The binder covered one face of a helicase associated domain-containing protein from Streptomycetaceae; the target sequence may be just one domain of that protein. This surface took in two helices, a short stretch of strand and a few nearby loop residues, and it mixed small and aliphatic side chains with polar and charged ones. The binder was a nanobody (VHH) of 124 residues. All structures and binding outcomes here were predicted from modeled complexes, not measured.

Target sequence: MQPLQAPSPTPAAGRAAKGPSKASQAFQRGLAALTQYIAREGHHRVPRSHTEQITVEGEVTPVRLGVFMSNTKQRRDKLGDPQRAALRELGIEWA

Starting nanobody: QVQLVESGGGLVQAGGSLTLSCVASGRTIRLPAMGWFRQAPGKEREFVAAISRIGGSTNYADSVKGRFTISRDDAKNTVYLQMNSLKPEETAVYYCAASLFLDYPDDEKYYQYWGQGTQVTVSS

In silico complex, binder last:
Amino acid sequence: MQPLQAPSPTPAAGRAAKGPSKASQAFQRGLAALTQYIAREGHHRVPRSHTEQITVEGEVTPVRLGVFMSNTKQRRDKLGDPQRAALRELGIEWA
Amino acid sequence: QVQLVESGGGLVQAGGSLTLSCVASGRTIRLPAMGWFRQAPGKEREFVAAISRIGGSTNYADSVKGRFTISRDDAKNTVYLQMNSLKPEETAVYYCAASLFLDYPDDEKYYQYWGQGTQVTVSS
Repeated sequence: MQPLQAPSPTPAAGRAAKGPSKASQAFQRGLAALTQYIAREGHHRVPRSHTEQITVEGEVTPVRLGVFMSNTKQRRDKLGDPQRAALRELGIEWA
Repeated sequence: QVQLVESGGGLVQAGGSLTLSCVASGRTIRLPAMGWFRQAPGKEREFVAAISRIGGSTNYADSVKGRFTISRDDAKNTVYLQMNSLKPEETAVYYCAASLFLDYPDDEKYYQYWGQGTQVTVSS
């Protein structure tokens, strides 16, 4: 039996398609994993090798959260305002 | 882990009002999005309303716009759904849900945390 998949979204006129792009999906999964980590640990000091399991579309999905944090910090000048705001809300000071 | 507990459901006459509450417990985390879904007997669960913590933006199903209002109180980790001018077809189990994602407020597959539901019955 094939796993169930989310319905294909209908794109809004003049905006990105409802379905996530690869880059947007990756950032949102990293952000979700970070949120869950902080909820559990009470801080945002994530070991570089840490993998966090989150549920996406009903499936347990691993996210390399340590790598996400390191890469995002390294590329912080490329963050858009919504991404920067989301990280700052979680207490990420370098964002 | 985060747990969501709904309250405020019950029996109400058509045209009446009801306020649902949803308390998020666990560590003091402010989830990016919280929302309400409902499931009427014999129907699929459907989106009702959602509120984003960042920016406070709200989203409503077309069928409830102008009658329902979602709000939040971050100090109490609580989300409210004020339901006015209730109709018999709004009889359903109402579920509070929370998402780790900022996008897709109307798509239940992007919500990771769910309450047990509270029954709302609107009598004609």

Residues are numbered sequentially along each chain, not by an antibody scheme. The starting design could not be placed on the target with confidence. Each mutant was made from the best design so far, called the incumbent, and compared with it.

The first mutant combined T28Y in CDR1 with L102F in CDR3, and its predicted binding outcome, with the starting design as the point of comparison, was a gain. The nanobody now had a defined pose. Its Tyr28 lay against the target's Ile38 and Ala39, while its Phe102 met the target's Gln28, Leu31 and Ala86, reaching both helices. Aromatic rings offer broad faces for covering such aliphatic surfaces, though this mutant alone could not show which change mattered. It became the incumbent, and both changes were carried forward.

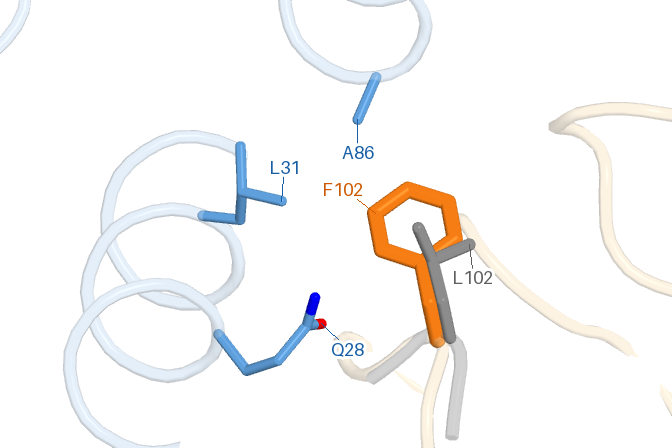
L102F beside the target's Gln28, Leu31 and Ala86, with the old side chain in gray, the new one in orange and target residues in blue. Dashes in these pictures mark polar contacts in a single prediction; some don't hold up in repeat predictions, and the text doesn't count them.

R30V, in CDR1, likely left modeled complex formation unaffected. The binder's Arg30 had made no persistent contact with the target, whereas the valine rested against the target's Leu90. Pairing two aliphatic side chains was chemically reasonable, but it brought no evident benefit, and the incumbent kept its arginine.

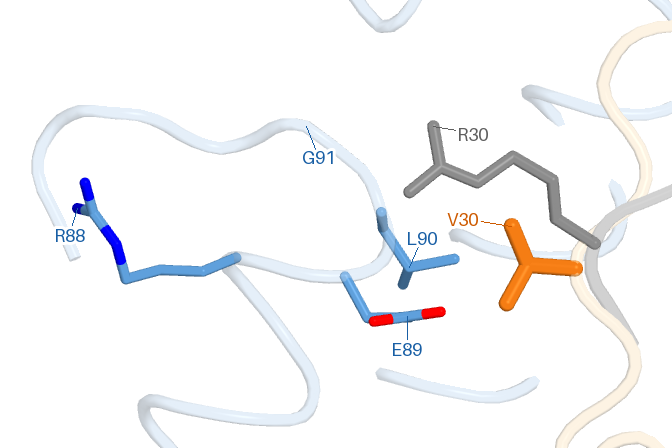
R30V with the target's Arg88, Glu89, Leu90 and Gly91.

Relative to the incumbent, the reversion Y28T seemed to make little difference to predicted complex formation. The threonine gave up the tyrosine's contacts with the target's Ile38 and Ala39, the pose shifted, and the binder's Phe101 came to touch the target's Val56. Since this mutant differed from the starting design only by L102F, the phenylalanine at 102 appeared sufficient for the earlier gain. The incumbent stayed in place, still carrying Tyr28.

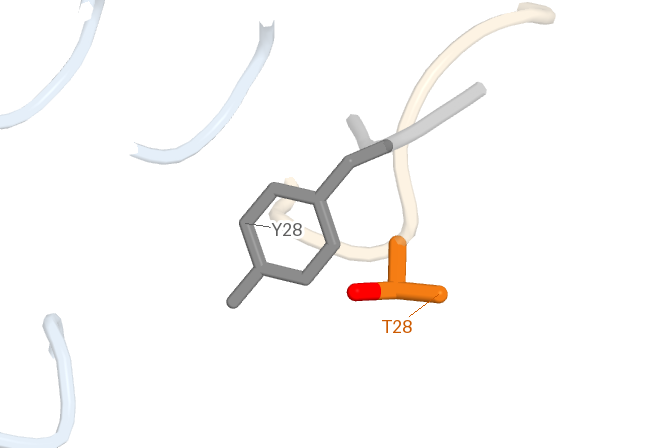
Y28T, with the old binder superposed on the new pose and no target residue near enough to be drawn.

For R30N together with the CDR3 change Y104K, the predicted binding outcome against the incumbent was a large loss. No reliable pose remained. The binder's Arg30 had lacked a regular partner, but its Tyr104 had leaned on the target's Pro20. Aromatic rings stack well on proline, and a flexible, charged lysine would be a poor substitute. That made Y104K a plausible cause, although an effect of the asparagine on CDR1 could not be excluded. Neither change was kept.

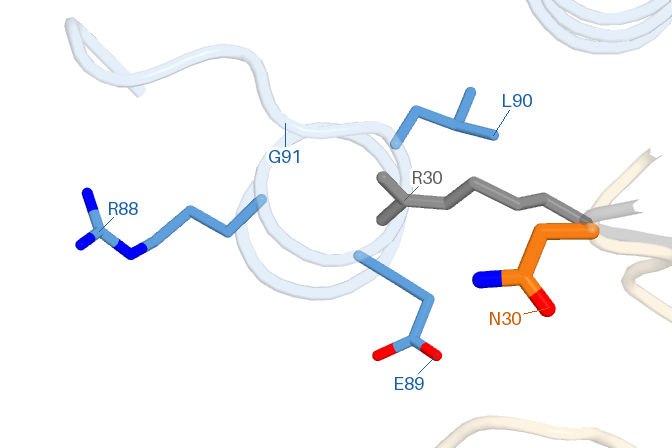
R30N with the target's Arg88, Glu89, Leu90 and Gly91.

F101G, in CDR3, likely disfavored modeled complex formation, and by a wide margin. In the incumbent, the binder's Phe101 had lain along a target helix, touching Gln28, Arg29 and Ala32; with glycine there, the nanobody had no dependable placement. A ring can cover both an alanine methyl group and the hydrocarbon stems of glutamine and arginine. Glycine presumably left that surface bare and may also have loosened the loop.

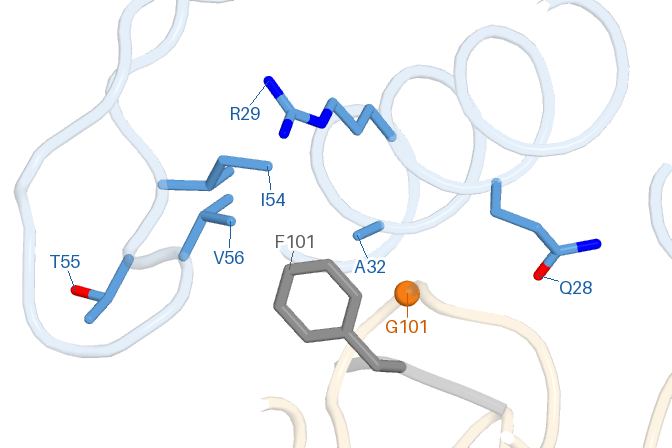
F101G with the target's Gln28, Arg29, Ala32 and Ile54 to Val56.

Compared with the incumbent, the CDR3 change Q112E seemed to weigh heavily against predicted complex formation. The binder's Gln112 had made a hydrogen bond to the backbone of the target's Thr55, and the mutant lacked a well-defined pose. Glutamate has almost the same shape as glutamine, but it is charged and cannot donate a hydrogen bond. If the amide had been donating to a backbone carbonyl, the change would have left two acceptors facing each other.

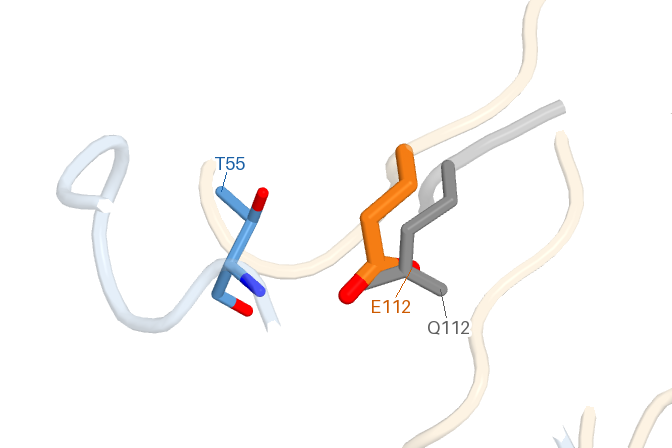
Q112E with the target's Thr55.

The computed binding outcome for F101D, measured against the incumbent's, was a large loss. The ring's contacts with the target's Gln28, Arg29 and Ala32 gave way to an uncertain pose. An aspartate might in principle have paired with Arg29, but no such rescue appeared. A short, strongly hydrated carboxylate was probably unable to replace the ring's nonpolar surface.

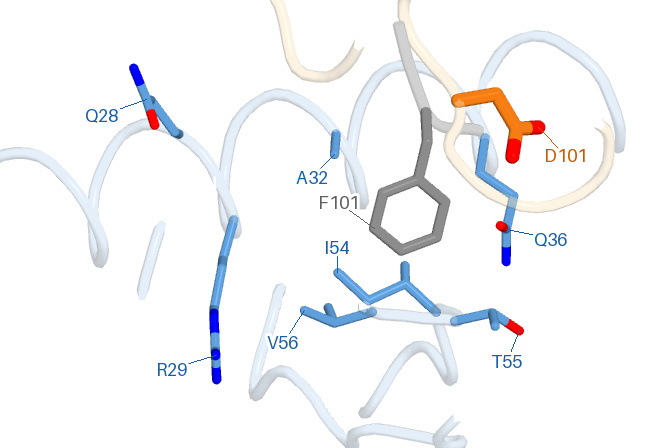
F101D with the target's Gln28, Arg29, Ala32, Gln36 and Ile54 to Val56.

L100K, at the neighboring CDR3 position, was predicted to disfavor complex formation strongly. The binder's Leu100 had sat against Ala32, Thr35 and Gln36, about a turn farther along the same target helix, and the lysine mutant could not be positioned reliably. None of these target residues is acidic, so lysine would likely have had to shed water from its charged tip without gaining a salt bridge.

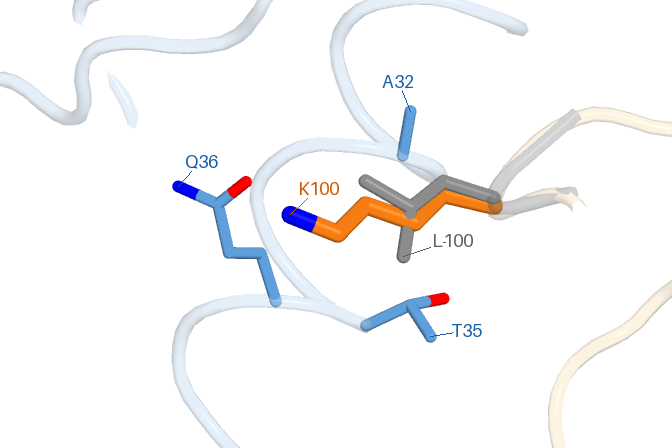
L100K with the target's Ala32, Thr35 and Gln36.

Relative to the incumbent, F101N seemed to make modeled complex formation much less favorable. The pose again became uncertain, with nothing to succeed the phenylalanine's contacts at the target's Gln28, Arg29 and Ala32. Asparagine is neutral, so charge alone was unlikely to explain the aspartate result. Glycine, aspartate and asparagine all lack a large hydrophobic side chain, which was the simplest explanation for all three losses. Phe101 was retained.

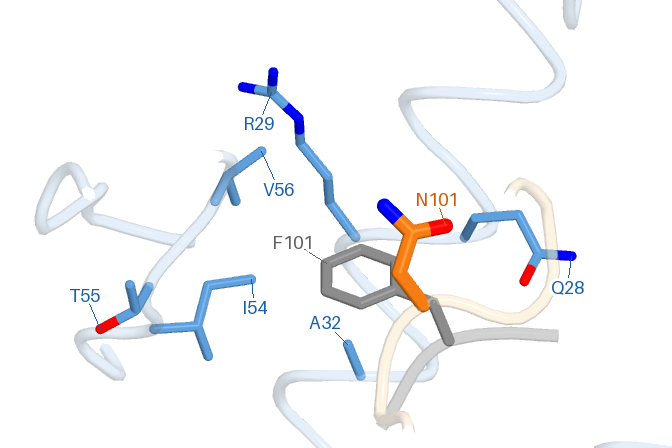
F101N with the target's Gln28, Arg29, Ala32 and Ile54 to Val56.

With the incumbent as the reference, the predicted binding outcome for Y28G was a wash. Where the binder's tyrosine had rested on the target's Ile38 and Ala39, glycine only grazed Ala39. Together with the threonine mutant, this suggested that the side chain at binder position 28 contributed little in this background, despite its visible contacts. The tyrosine stayed.

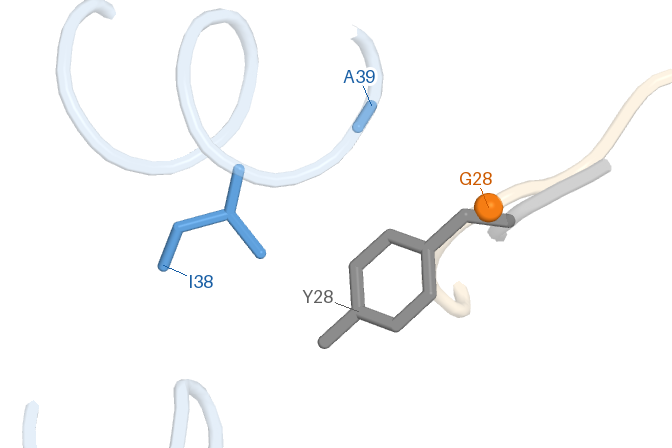
Y28G with the target's Ile38 and Ala39.

The pair R30G and L100Y likely disfavored complex formation, with a steep predicted decline. The model no longer settled on a pose. The binder's Arg30 had held no lasting target contact, while its Leu100 had fitted against the target's Ala32, Thr35 and Gln36. Tyrosine may have been too long and rigid for that spot, or glycine may have made CDR1 too flexible. The two effects could not be separated, and both changes were dropped.

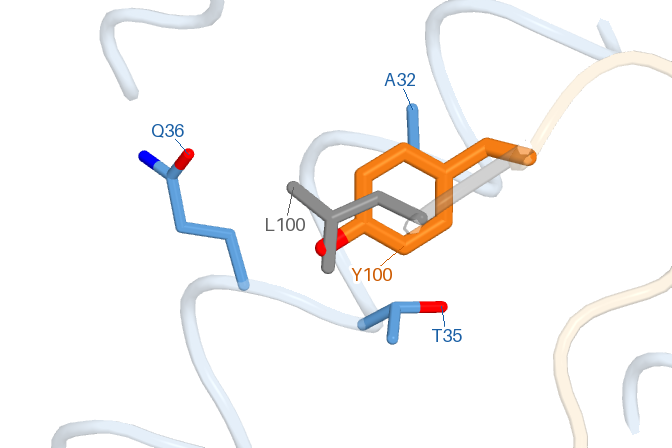
L100Y with the target's Ala32, Thr35 and Gln36.

Set beside the incumbent, Y110F in CDR3 seemed to leave predicted complex formation unaffected. The binder's Tyr110 had touched the target's Val56 and Glu57 and had hydrogen bonded to Glu57. Phenylalanine preserved the packing but lost that bond, and elsewhere the binder's Arg27 gained a hydrogen bond to the backbone of the target's Arg40. The hydroxyl thus looked dispensable, either because it added little or because the new bond compensated. The incumbent was unchanged.

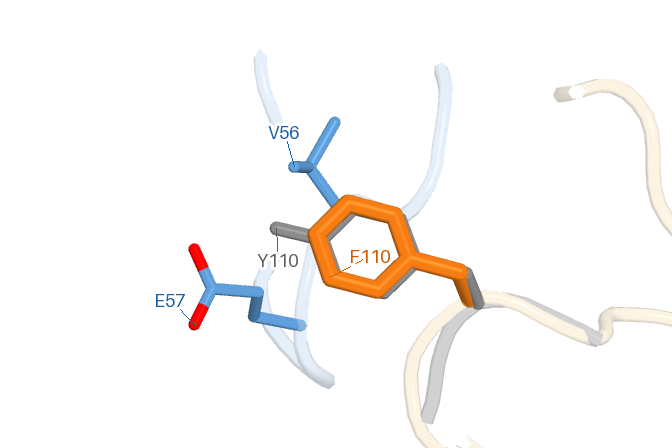
Y110F with the target's Val56 and Glu57.

For the two CDR3 changes D103L and Q112H, the predicted binding outcome relative to the incumbent was a large loss. The binder's Asp103 had lain against the target's Gln28, and its Gln112 had bonded to the backbone of the target's Thr55; the mutant had no trustworthy pose. Leucine offers no polar group to a glutamine amide, and histidine can donate a hydrogen bond but has a different reach and geometry from glutamine. The Q112E result made position 112 a reasonable suspect, though either change could have been responsible.

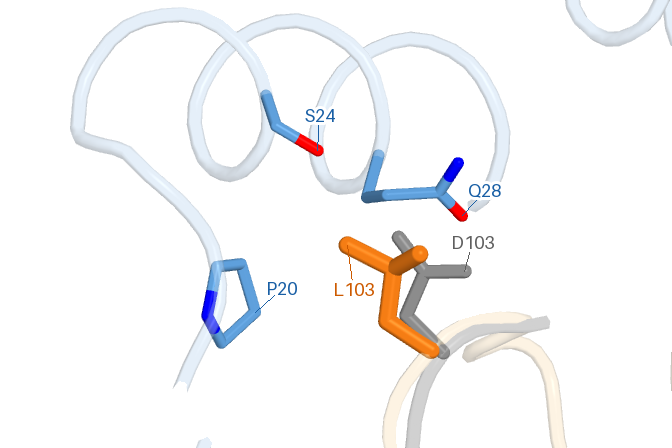
D103L with the target's Pro20, Ser24 and Gln28.

I54L, in CDR2, likely favored modeled complex formation. The binder's leucine touched the target's Ala85 and Ala86 just as the isoleucine had, and the binder's Phe101 picked up a contact with the target's Val56. Leucine branches farther from the backbone and may have fitted this flat, alanine-lined helix face more comfortably. The contacts did not fully explain the gain, since the Val56 contact had also appeared with Y28T without a net benefit. This mutant became the incumbent.

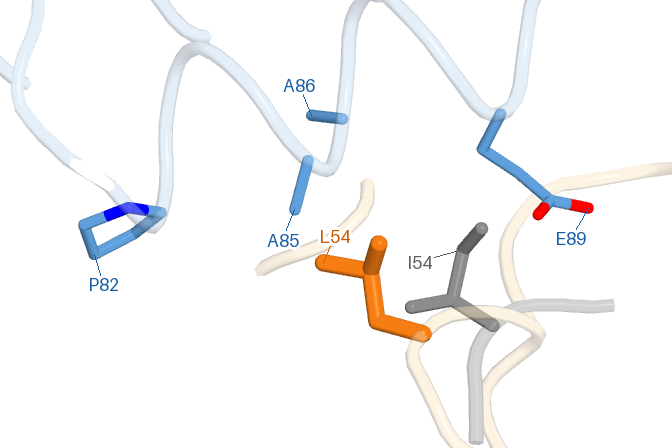
I54L with the target's Pro82, Ala85, Ala86 and Glu89.

Relative to the new incumbent, R27M in CDR1 seemed to favor predicted complex formation strongly. The binder's Arg27 had only brushed the target's Ala39, Arg40 and Glu41, whereas methionine settled onto Ala39. Next to it, the binder's Tyr28 gained a backbone-to-backbone hydrogen bond with Ala39 and new contacts with the target's Arg40 and Glu41, although the binder's Leu54 lost touch with the target's Ala86. Replacing a charged tip near Arg40 with a flexible nonpolar one probably let CDR1 sit closer to the end of the helix. The change was carried forward.

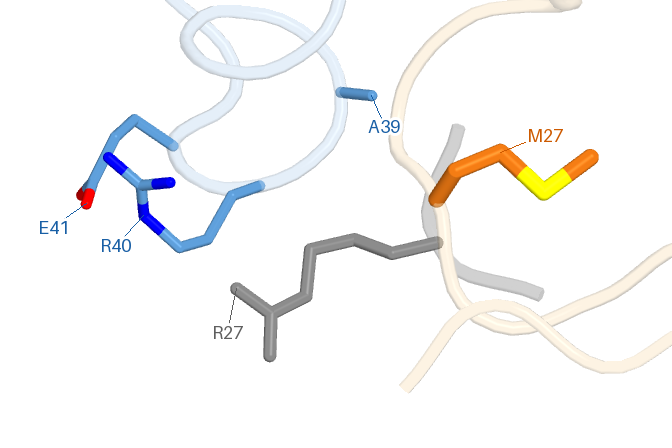
R27M with the target's Ala39, Arg40 and Glu41.

The predicted binding outcome for L31F in CDR1 with K109S in CDR3, compared with the incumbent, was a large loss. The binder's Leu31 had lightly touched the target's Thr35 and Ala39, and the phenylalanine found no consistent partner. The binder's Ser109 kept the lysine's packing and backbone-to-backbone hydrogen bond with the target's Glu57. Farther away, the binder's Arg53 and Leu54 stopped packing against the target's Glu89, as did its Gln112 against the target's Thr55. The bulkier ring may have unsettled the loops, or removing a positive charge near Glu57 may have been costly. Neither change was tested alone, and neither was kept.

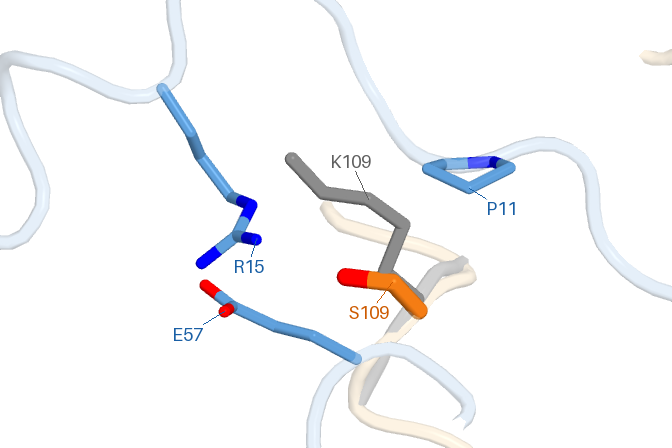
K109S with the target's Pro11, Arg15 and Glu57.

M27D was predicted to disfavor complex formation sharply. The binder's Met27 had rested on the target's Ala39, and with aspartate the pose became unreliable. Aspartate is short, covers a methyl group poorly, and would have brought negative charge near the target's Glu41 and the exposed carbonyls at the helix end. With methionine ahead of both arginine and aspartate, the position appeared to prefer an uncharged, hydrophobic side chain.

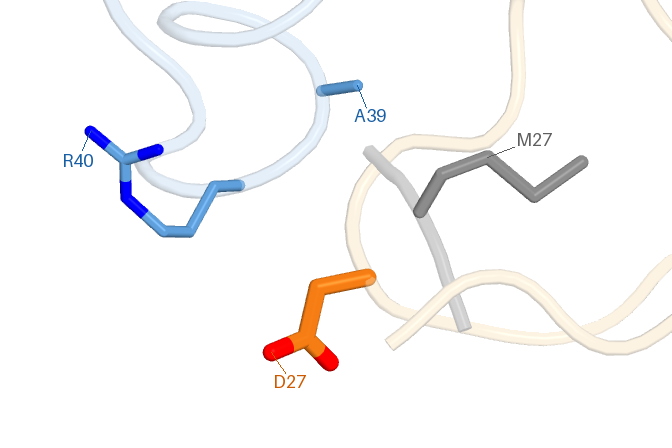
M27D with the target's Ala39 and Arg40.

The best design overall was the one carrying R27M, T28Y, I54L and L102F. It had a confidently modeled interface, and its predicted binding was far better than that of the starting design.

Final nanobody: QVQLVESGGGLVQAGGSLTLSCVASGMYIRLPAMGWFRQAPGKEREFVAAISRLGGSTNYADSVKGRFTISRDDAKNTVYLQMNSLKPEETAVYYCAASLFFDYPDDEKYYQYWGQGTQVTVSS

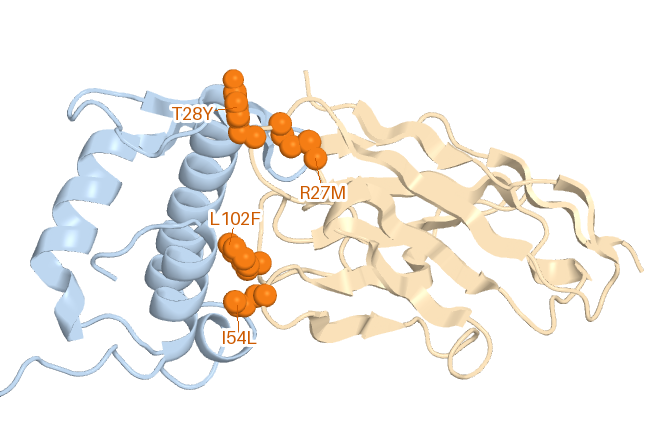
The whole final complex, with the target in pale blue, the binder in pale orange and the side chains that differ from the start as orange spheres.

The predictions favored a binder with a hydrophobic run in CDR3. This meant leucine at 100 against the target's Ala32, Thr35 and Gln36, phenylalanine at 101 across its Gln28, Arg29, Ala32 and Val56, and phenylalanine at 102, which in the final model lay on its Ala86, Glu89 and Leu90. On either side, they favored flexible nonpolar residues over alanines: methionine at binder position 27 on the target's Ala39, and leucine at 54 on its Ala85.

Among polar contacts, the clearest predicted preference was for glutamine at binder position 112, bonded to the backbone of the target's Thr55. The final model also joined the binder's Asp103 to the target's Gln28, its Arg53 to the target's Glu89 by a salt bridge, its Tyr104 to the target's Pro20, and its Lys109 backbone to that of the target's Glu57, though none of these was tested in isolation. Before the changes at 54 and 27, the binder had tolerated small residues at 28, valine at 30 and phenylalanine at 110. The predictions argued against charge at 27, lysine at 100, small or polar residues at 101, and glutamate at 112.